Substitutions in a minibinder against an Entamoeba tRNA synthase domain

Target, the tRNA(Ile)-lysidine/2-thiocytidine synthase N-terminal domain-containing protein of Entamoeba: MDKTKQTPKKEEKRLFNKIYSKFWKMNGREKIISPHDRIIIGFSGGKDSFLLVHVLSTLSKNVNFPIDIVAVHVTNPQVGYQLDLEQSKTICESFGVPFISLQSEKMSESDIEDADKNTTFCLNCGKNRRRALLKFAKEHGFTSIALGHHMDDVAETLLMNQLFCGCVATIPAQFTTEKYGIKFIRPLIEVPVVLIQEWTKYIELPRLIRCKYEKDSMRGEVRAILEQLKKKHPLIIQSLAQSPNNVKQDYL

Starting binder, 91 residues: MDAQDVLWFLFGLAPAFPDEDAEELKKIMNNPNPDDEEIKIFLELLLDLLEEENDEDPDDDIQDFIDYIKEVLDAFDGTDTFEEAIEKLYS

Folding the sequences together gives this model.
């Protein structure tokens, strides 16, 4: 059988099945999603957001696994980050997922004036987006907020914390906030970004205008290093991402 | 892990894999209260789909699911109910 002649639809399905398998195997261990969960998808509008909609909508088709899912995008008119909301809604609804847009709290004028220095602006913008999601989740009885972090994010965060903070920490598959009692989950946390990138070739993404205040960061430096290492060491991302679960205590 | 946890896991795996030829599998997937015979048929059909997928494009995660389903089916052959099969498997 000649596998090089597969149709684009068949190839998209093949890649999706690999992604879904990694997600579901991880959930078997970590139990981040349970029947009757009500989940907000924190929808940034990037490729990870649409994949997350696809993954969770597929799970939701199971009558023996009843979950409610809603995609929620948070806007801030003070920044230049713009998502095509009409197209995003259309795509989410084609998967049977309602799409909602919220507005975050306004940034102070002093934060905006210092945005080019980028010391706290992006951090505070992110905090406002997170708070908007948490308030909405609490108000409407949601149990969880799903975020689109993947395996490479785990490796990048781990290395970044080691290099610049001198600590061993990264991104957990799940974490419950004490103030709100809402669980953040990361269904794609064991999915390599290359697999997501390949899957993305078979979908049309809405237009996205990135924030003008986005700056080069320590994460960007770490990402560049990892890209160089991946060329010689194809399993480097998986090794880094799994290392917190494989500590050789006798050698520390 | 009890029988309900295992059933939940297996039903959560299945939605990604059916195609147009999986009509009986889809019927069982849409039954909120499958009996033991339906669960056994479901496992056999899901196994066939996963094996076909893995034959075309080998994947370690899919192979692990195949191996697990085979263990569940082996336990089922020696028991009368799915619950007994799961108790045997995790004893």
């Amino acid at each position: 059988m000649d596998k090089t002649k597969q149709t684009p639809k068949k190839e998209e399905k093949r890649l999706f099945n690999k992604i879904y398998s990694k997600f579901w195997k991880m959930n078997g261990r970590e139990k981040i999603i349970s029947p009757h969960d009500r989940i907000i998808i924190g929808f940034s509008g990037g490729k990870d957001s649409f994949l997350l909609v696809h993954v969770l909508s597929t799970l939701s088709k199971n009558v023996n696994f009843p979950i409610d899912i809603v995609a929620v995008h948070v806007t801030n008119p003070q920044v230049g980050y713009q998502l095509d909301l009409e197209q995003s809604k259309t795509i989410c609804e084609s998967f049977g997922v309602p799409f909602i847009s919220l507005q975050s709290e306004k940034m102070s004028e002093s934060d905006i004036e210092d945005a080019d220095k980028n010391t706290t602006f992006c951090l505070n913008c992110g905090k406002n987006r997170r708070r908007a999601l948490l308030k909405f989740a609490k108000e409407h009885g949601f149990t969880s907020i799903a975020l689109g972090h993947h395996m490479d994010d785990v490796a990048e965060t781990l290395l970044m914390n080691q290099l610049f903070c001198g600590c061993v920490a990264t991104i957990p598959a799940q974490f419950t906030t004490e103030k709100y009692g809402i669980k953040f989950i990361r269904p794609l946390i064991e999915v390599p970004v290359v697999l997501i990138q390949e899957w993305t070739k078979y979908i049309e993404l809405p237009r996205l205008i990135r924030c003008k205040y986005e700056k080069d960061s320590m994460r960007g430096e770490v990402r560049a290093i990892l890209e160089q290492l991946k060329k010689k060491h194809p399993l480097i991302i998986q090794s880094l991402a799994q290392s917190p679960n494989n500590v050789k205590q006798d050698y520390l | 892990m009890d029988a309900q946890d295992v059933l939940w896991f297996l039903f959560g795996l299945a939605p990604a894999f059916p195609d147009e030829d999986a009509e009986e599998l889809k019927k069982i997937m849409n039954n909120p209260n499958p009996d033991d015979e339906e669960i056994k048929i479901f496992l056999e059909l899901l196994l066939d789909l996963l094996e076909e997928e893995n034959d075309e494009d080998p994947d370690d995660d899919i192979q692990d699911f195949i191996d697990y389903i085979k263990e569940v089916l082996d336990a089922f052959d020696g028991t009368d109910t799915f619950e007994e099969a799961i108790e045997k498997l995790y004893s």

The target's site combines a helical stretch from K13 to G28, rich in basic residues and bearing Y20 and W24, with T58 and the loop from N62 to F65. The binder's first helix lies against the aromatic residues, while its D57, D61 and D64 form salt bridges with the basic ones. All structures and binding outcomes here are predictions drawn from modeled interfaces, not measurements. Each step is made on, and compared with, the best design so far.

Step 1. E56->K changes a glutamate in the binder's third helix that grazes target K3 and K10. The predicted effect is strongly negative. K56 finds no stable partner, and gains elsewhere, such as binder M29 hydrogen-bonding to target N64, do not compensate. Placing a positive charge near lysines probably turns attraction into repulsion.

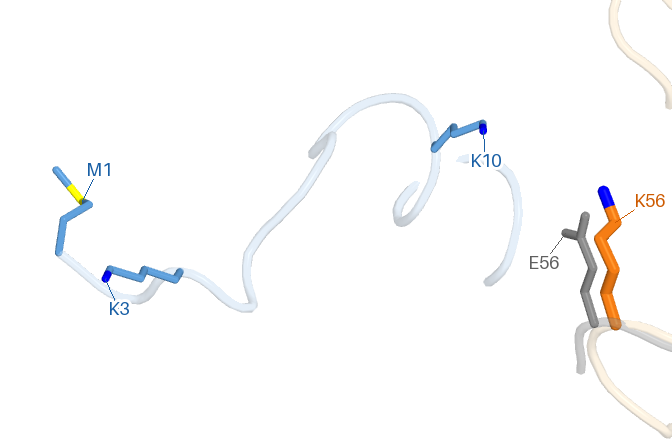
E56->K near target M1, K3 and K10, with the old side chain gray, the new one orange and target residues blue. Throughout, dashed lines are the polar contacts of just the one model drawn; the description keeps to bonds found in a majority of the models.

Step 2. F9->I replaces a first-helix ring that rests on target W24 and G28, at a position with a backbone hydrogen bond to W24. The variant is far less likely to bind, by the model, which cannot place it reliably. Branched isoleucine may fail to cover the surface left open by glycine's lack of a side chain.

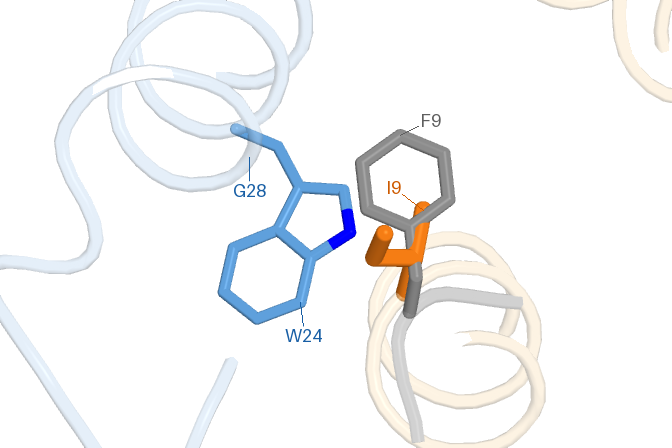
F9->I beside target W24 and G28.

Step 3. F17->Q alters a binder loop residue that leans on target N17. The substitution is expected to hurt badly, and no dependable complex emerges. So modest a contact hardly explains this; the ring may also support the binder's own fold.

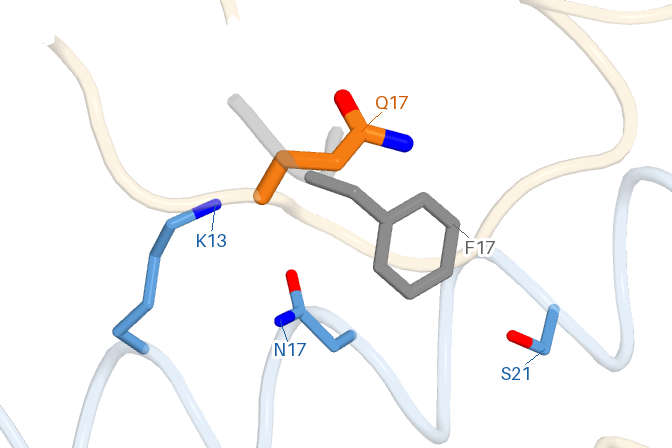
F17->Q, laid onto the earlier pose, with target K13, N17 and S21.

Step 4. L13->Q exchanges a first-helix leucine that sits against target W24. The result is a much poorer predicted binder, with an uncertain placement. A polar amide is probably ill suited to burial against the tryptophan ring.

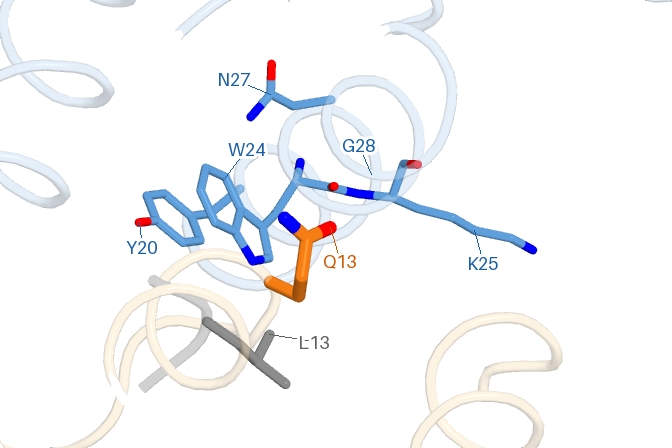
L13->Q, laid onto the earlier pose, with target Y20, W24, K25, N27 and G28.

Step 5. M29->I changes a second-helix residue that only brushes target N62, V63 and N64. The predicted effect is sharply negative. I29 makes a backbone hydrogen bond to target N64, while binder F17 loses touch with target N17. These small shifts leave the size of the loss unexplained.

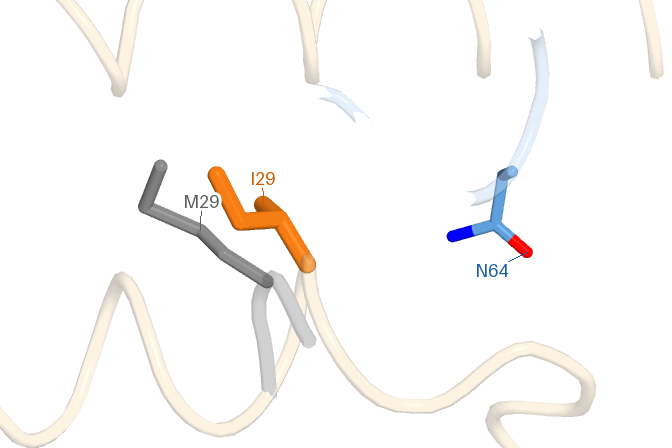
M29->I beside target N64.

Step 6. K88->R concerns a lysine in the binder's fifth helix that has no lasting contact with the target. This variant is more likely to bind, by the model, and becomes the best design so far. R88 also stays clear of the target, though binder F65 now meets target W24. Any benefit is presumably indirect.

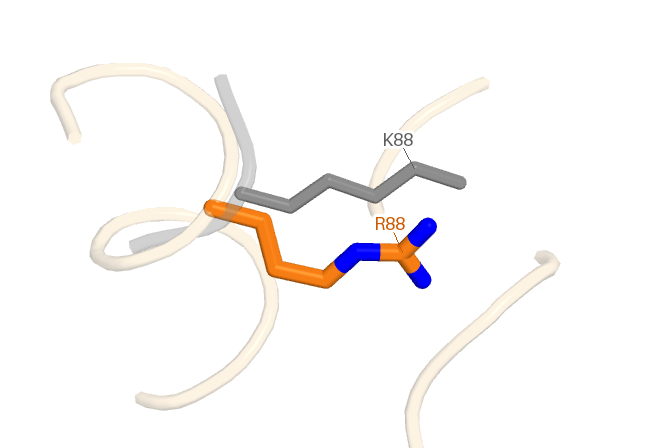
K88->R, with no target residue close enough to be drawn.

Step 7. A16->L enlarges a first-helix residue that touches target Y20 and makes a backbone hydrogen bond to target K13. The substitution is expected to help and is carried forward with R88. L16 lies against both N17 and Y20, and its hydrogen bond goes to N17. Binder P15 gains contact with Y20 and a backbone hydrogen bond to K13. The larger nonpolar side chain seems to fill spare room, outweighing lost contacts between binder F11 and target N62, and between binder F17 and E53 and target N17.

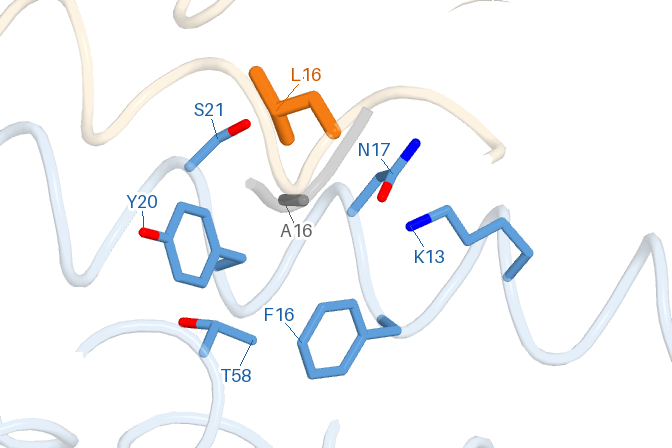
A16->L among target K13, F16, N17, Y20, S21 and T58.

Step 8. F9->T returns to the binder ring that covers target W24 and G28. The model makes binding much less likely. T9 keeps the backbone hydrogen bond to W24 but not the packing, and binder P15 loses its hold on target K13 and Y20. Taken with isoleucine, this suggests that a smaller, branched side chain cannot stand in for the broad ring.

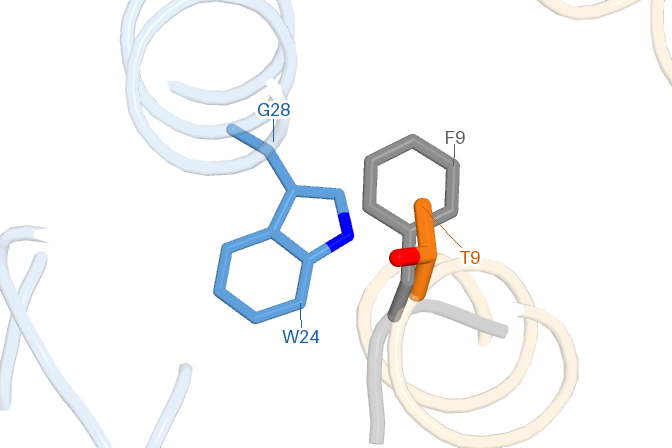
F9->T beside target W24 and G28.

Step 9. P15->Q replaces a first-helix proline that nestles against target Y20 and T58, with a backbone hydrogen bond to target K13. A far poorer predicted binder results. Q15 still touches Y20 and T58, but the hydrogen bond disappears. A flexible side chain may not reproduce the local shape that proline imposes.

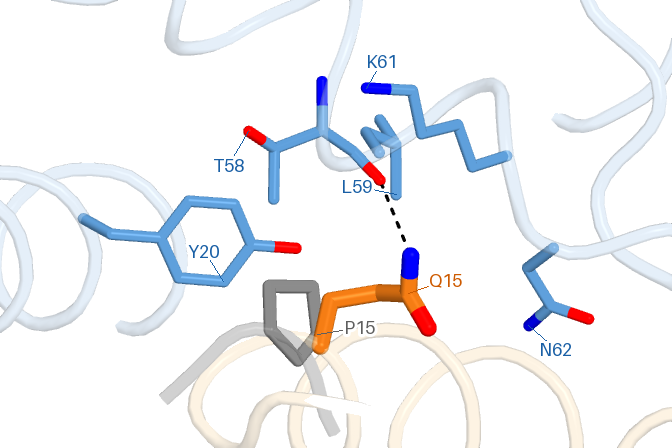
P15->Q with target Y20, T58, L59, K61 and N62.

Step 10. Q4->W changes a residue near the start of the binder's first helix, in marginal contact with target F65. The predicted effect is negative. W4 merely skims target N64, so the large ring apparently finds nowhere to bury itself.

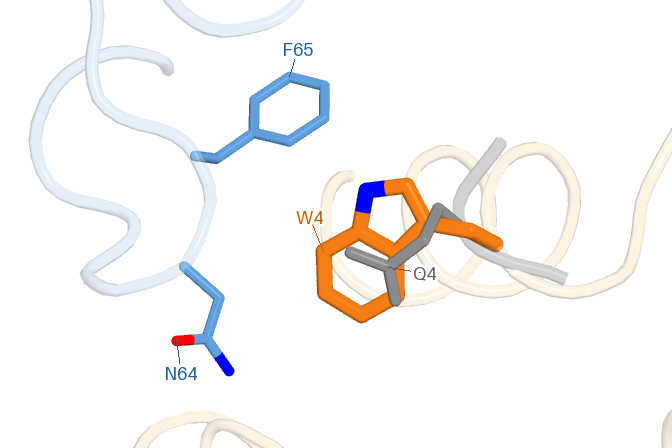
Q4->W near target N64 and F65.

Step 11. F65->G removes a side chain in the binder's fourth helix that presses on target S21 and K25. This is expected to hurt severely. G65 scarcely reaches target W24, and binder P15 loses contact with target Y20. Glycine likely leaves a gap and may also loosen the helix.

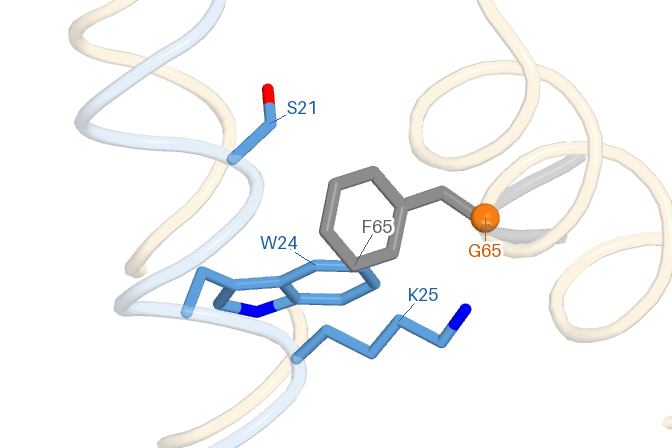
Binder F65->G with target S21, W24 and K25.

Step 12. F11->S swaps a first-helix ring that rests on target N64 and F65. The predicted effect is about neutral, and F11 stays. S11 touches target V63 and N64 and hydrogen-bonds to both the side chain and backbone of N64. Binder W8 adds contacts with target I33, S34 and V63, while binder M29 loses its hydrogen bond to N64. These gains and losses appear to balance.

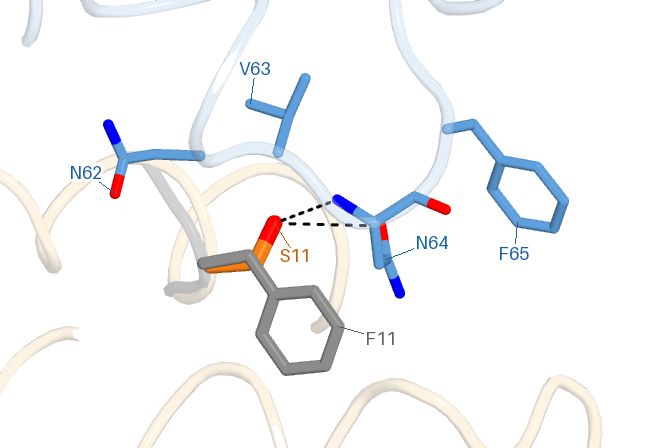
F11->S beside target N62, V63, N64 and F65.

Step 13. P15->I revisits the binder proline that meets target K13, Y20 and T58. By the model, this design is far less likely to bind. Yet I15 retains both the packing and the backbone hydrogen bond, so contacts do not explain the outcome. Proline's compact shape or backbone restraint may be what matters.

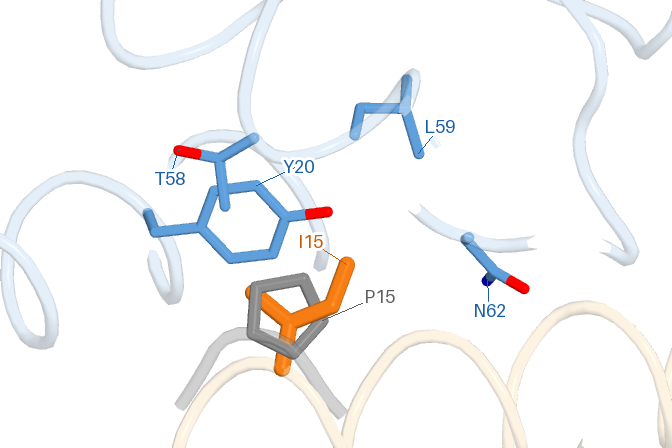
P15->I with target Y20, T58, L59 and N62.

Step 14. F17->E changes the binder's loop phenylalanine, which now only grazes target K13. The predicted effect is heavily negative, with no reliable placement on the target. Despite the nearby lysine, an acid fares like glutamine, again hinting at a structural role for the nonpolar ring.

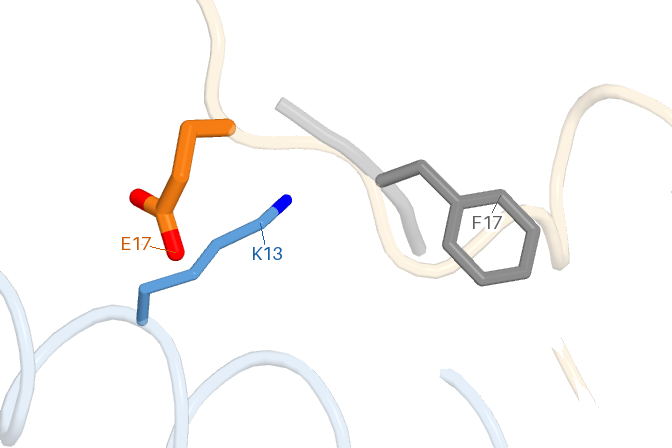
F17->E, laid onto the earlier pose, with target K13.

Step 15. P15->L puts leucine in place of the binder proline against target K13, Y20 and T58. The variant is a poorer predicted binder, though the drop is smaller than with glutamine or isoleucine. L15 keeps Y20 and T58 and also reaches target L59 and N62, but the K13 hydrogen bond is lost, as is binder W8's contact with target W24. The added packing may partly offset the loss of proline's geometry.

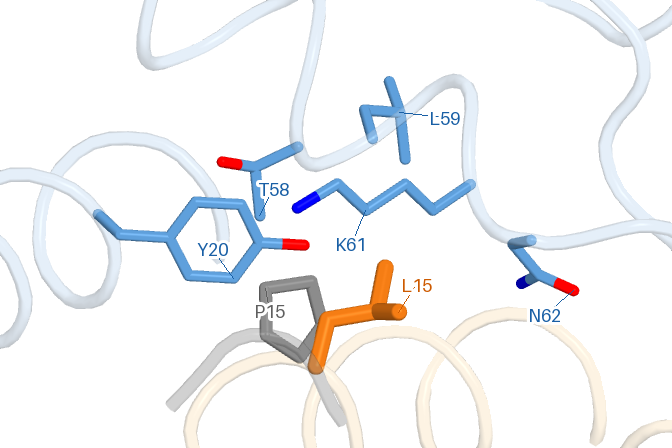
P15->L with target Y20, T58, L59, K61 and N62.

The best design overall carries K88->R and A16->L. It is a far better predicted binder than the starting design, and its interface is modeled with confidence.

Final sequence: MDAQDVLWFLFGLAPLFPDEDAEELKKIMNNPNPDDEEIKIFLELLLDLLEEENDEDPDDDIQDFIDYIKEVLDAFDGTDTFEEAIERLYS

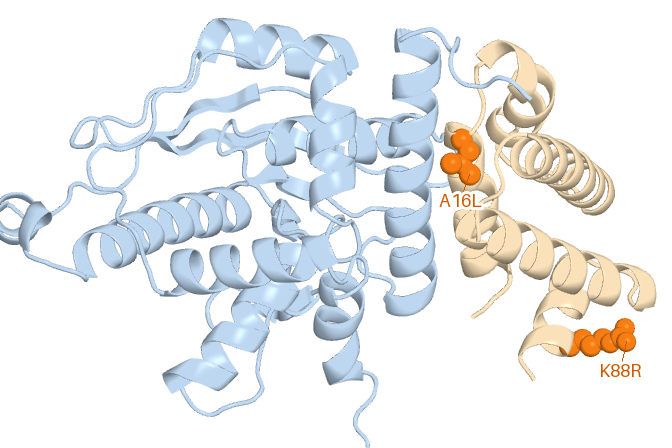
The final complex, with the target pale blue, the binder pale orange and the side chains that differ from the start as orange spheres.

The predictions favor a nonpolar first helix against the target's aromatic residues. Target W24 is met by binder W8, a broad ring at position 9 and leucine at 13. Around target Y20, proline is preferred at binder position 15, and leucine over alanine at 16. Binder F65 supplies bulk against target S21 and K25, whereas position 11 accepts either a ring or a small hydrogen-bonding side chain beside target N64.

The target's basic residues appear to want acidic partners. Binder D57, D59, D61 and D64, none tested by substitution, pair with target R14, K18, K22 and K25, and glutamate is favored over lysine at binder position 56. The model also prefers M29 and R88 in the binder, for reasons the contacts leave unclear. It disfavors polar replacements at binder positions 13 and 17, smaller branched residues at 9, glycine at 65, tryptophan at 4 and every tested replacement of P15.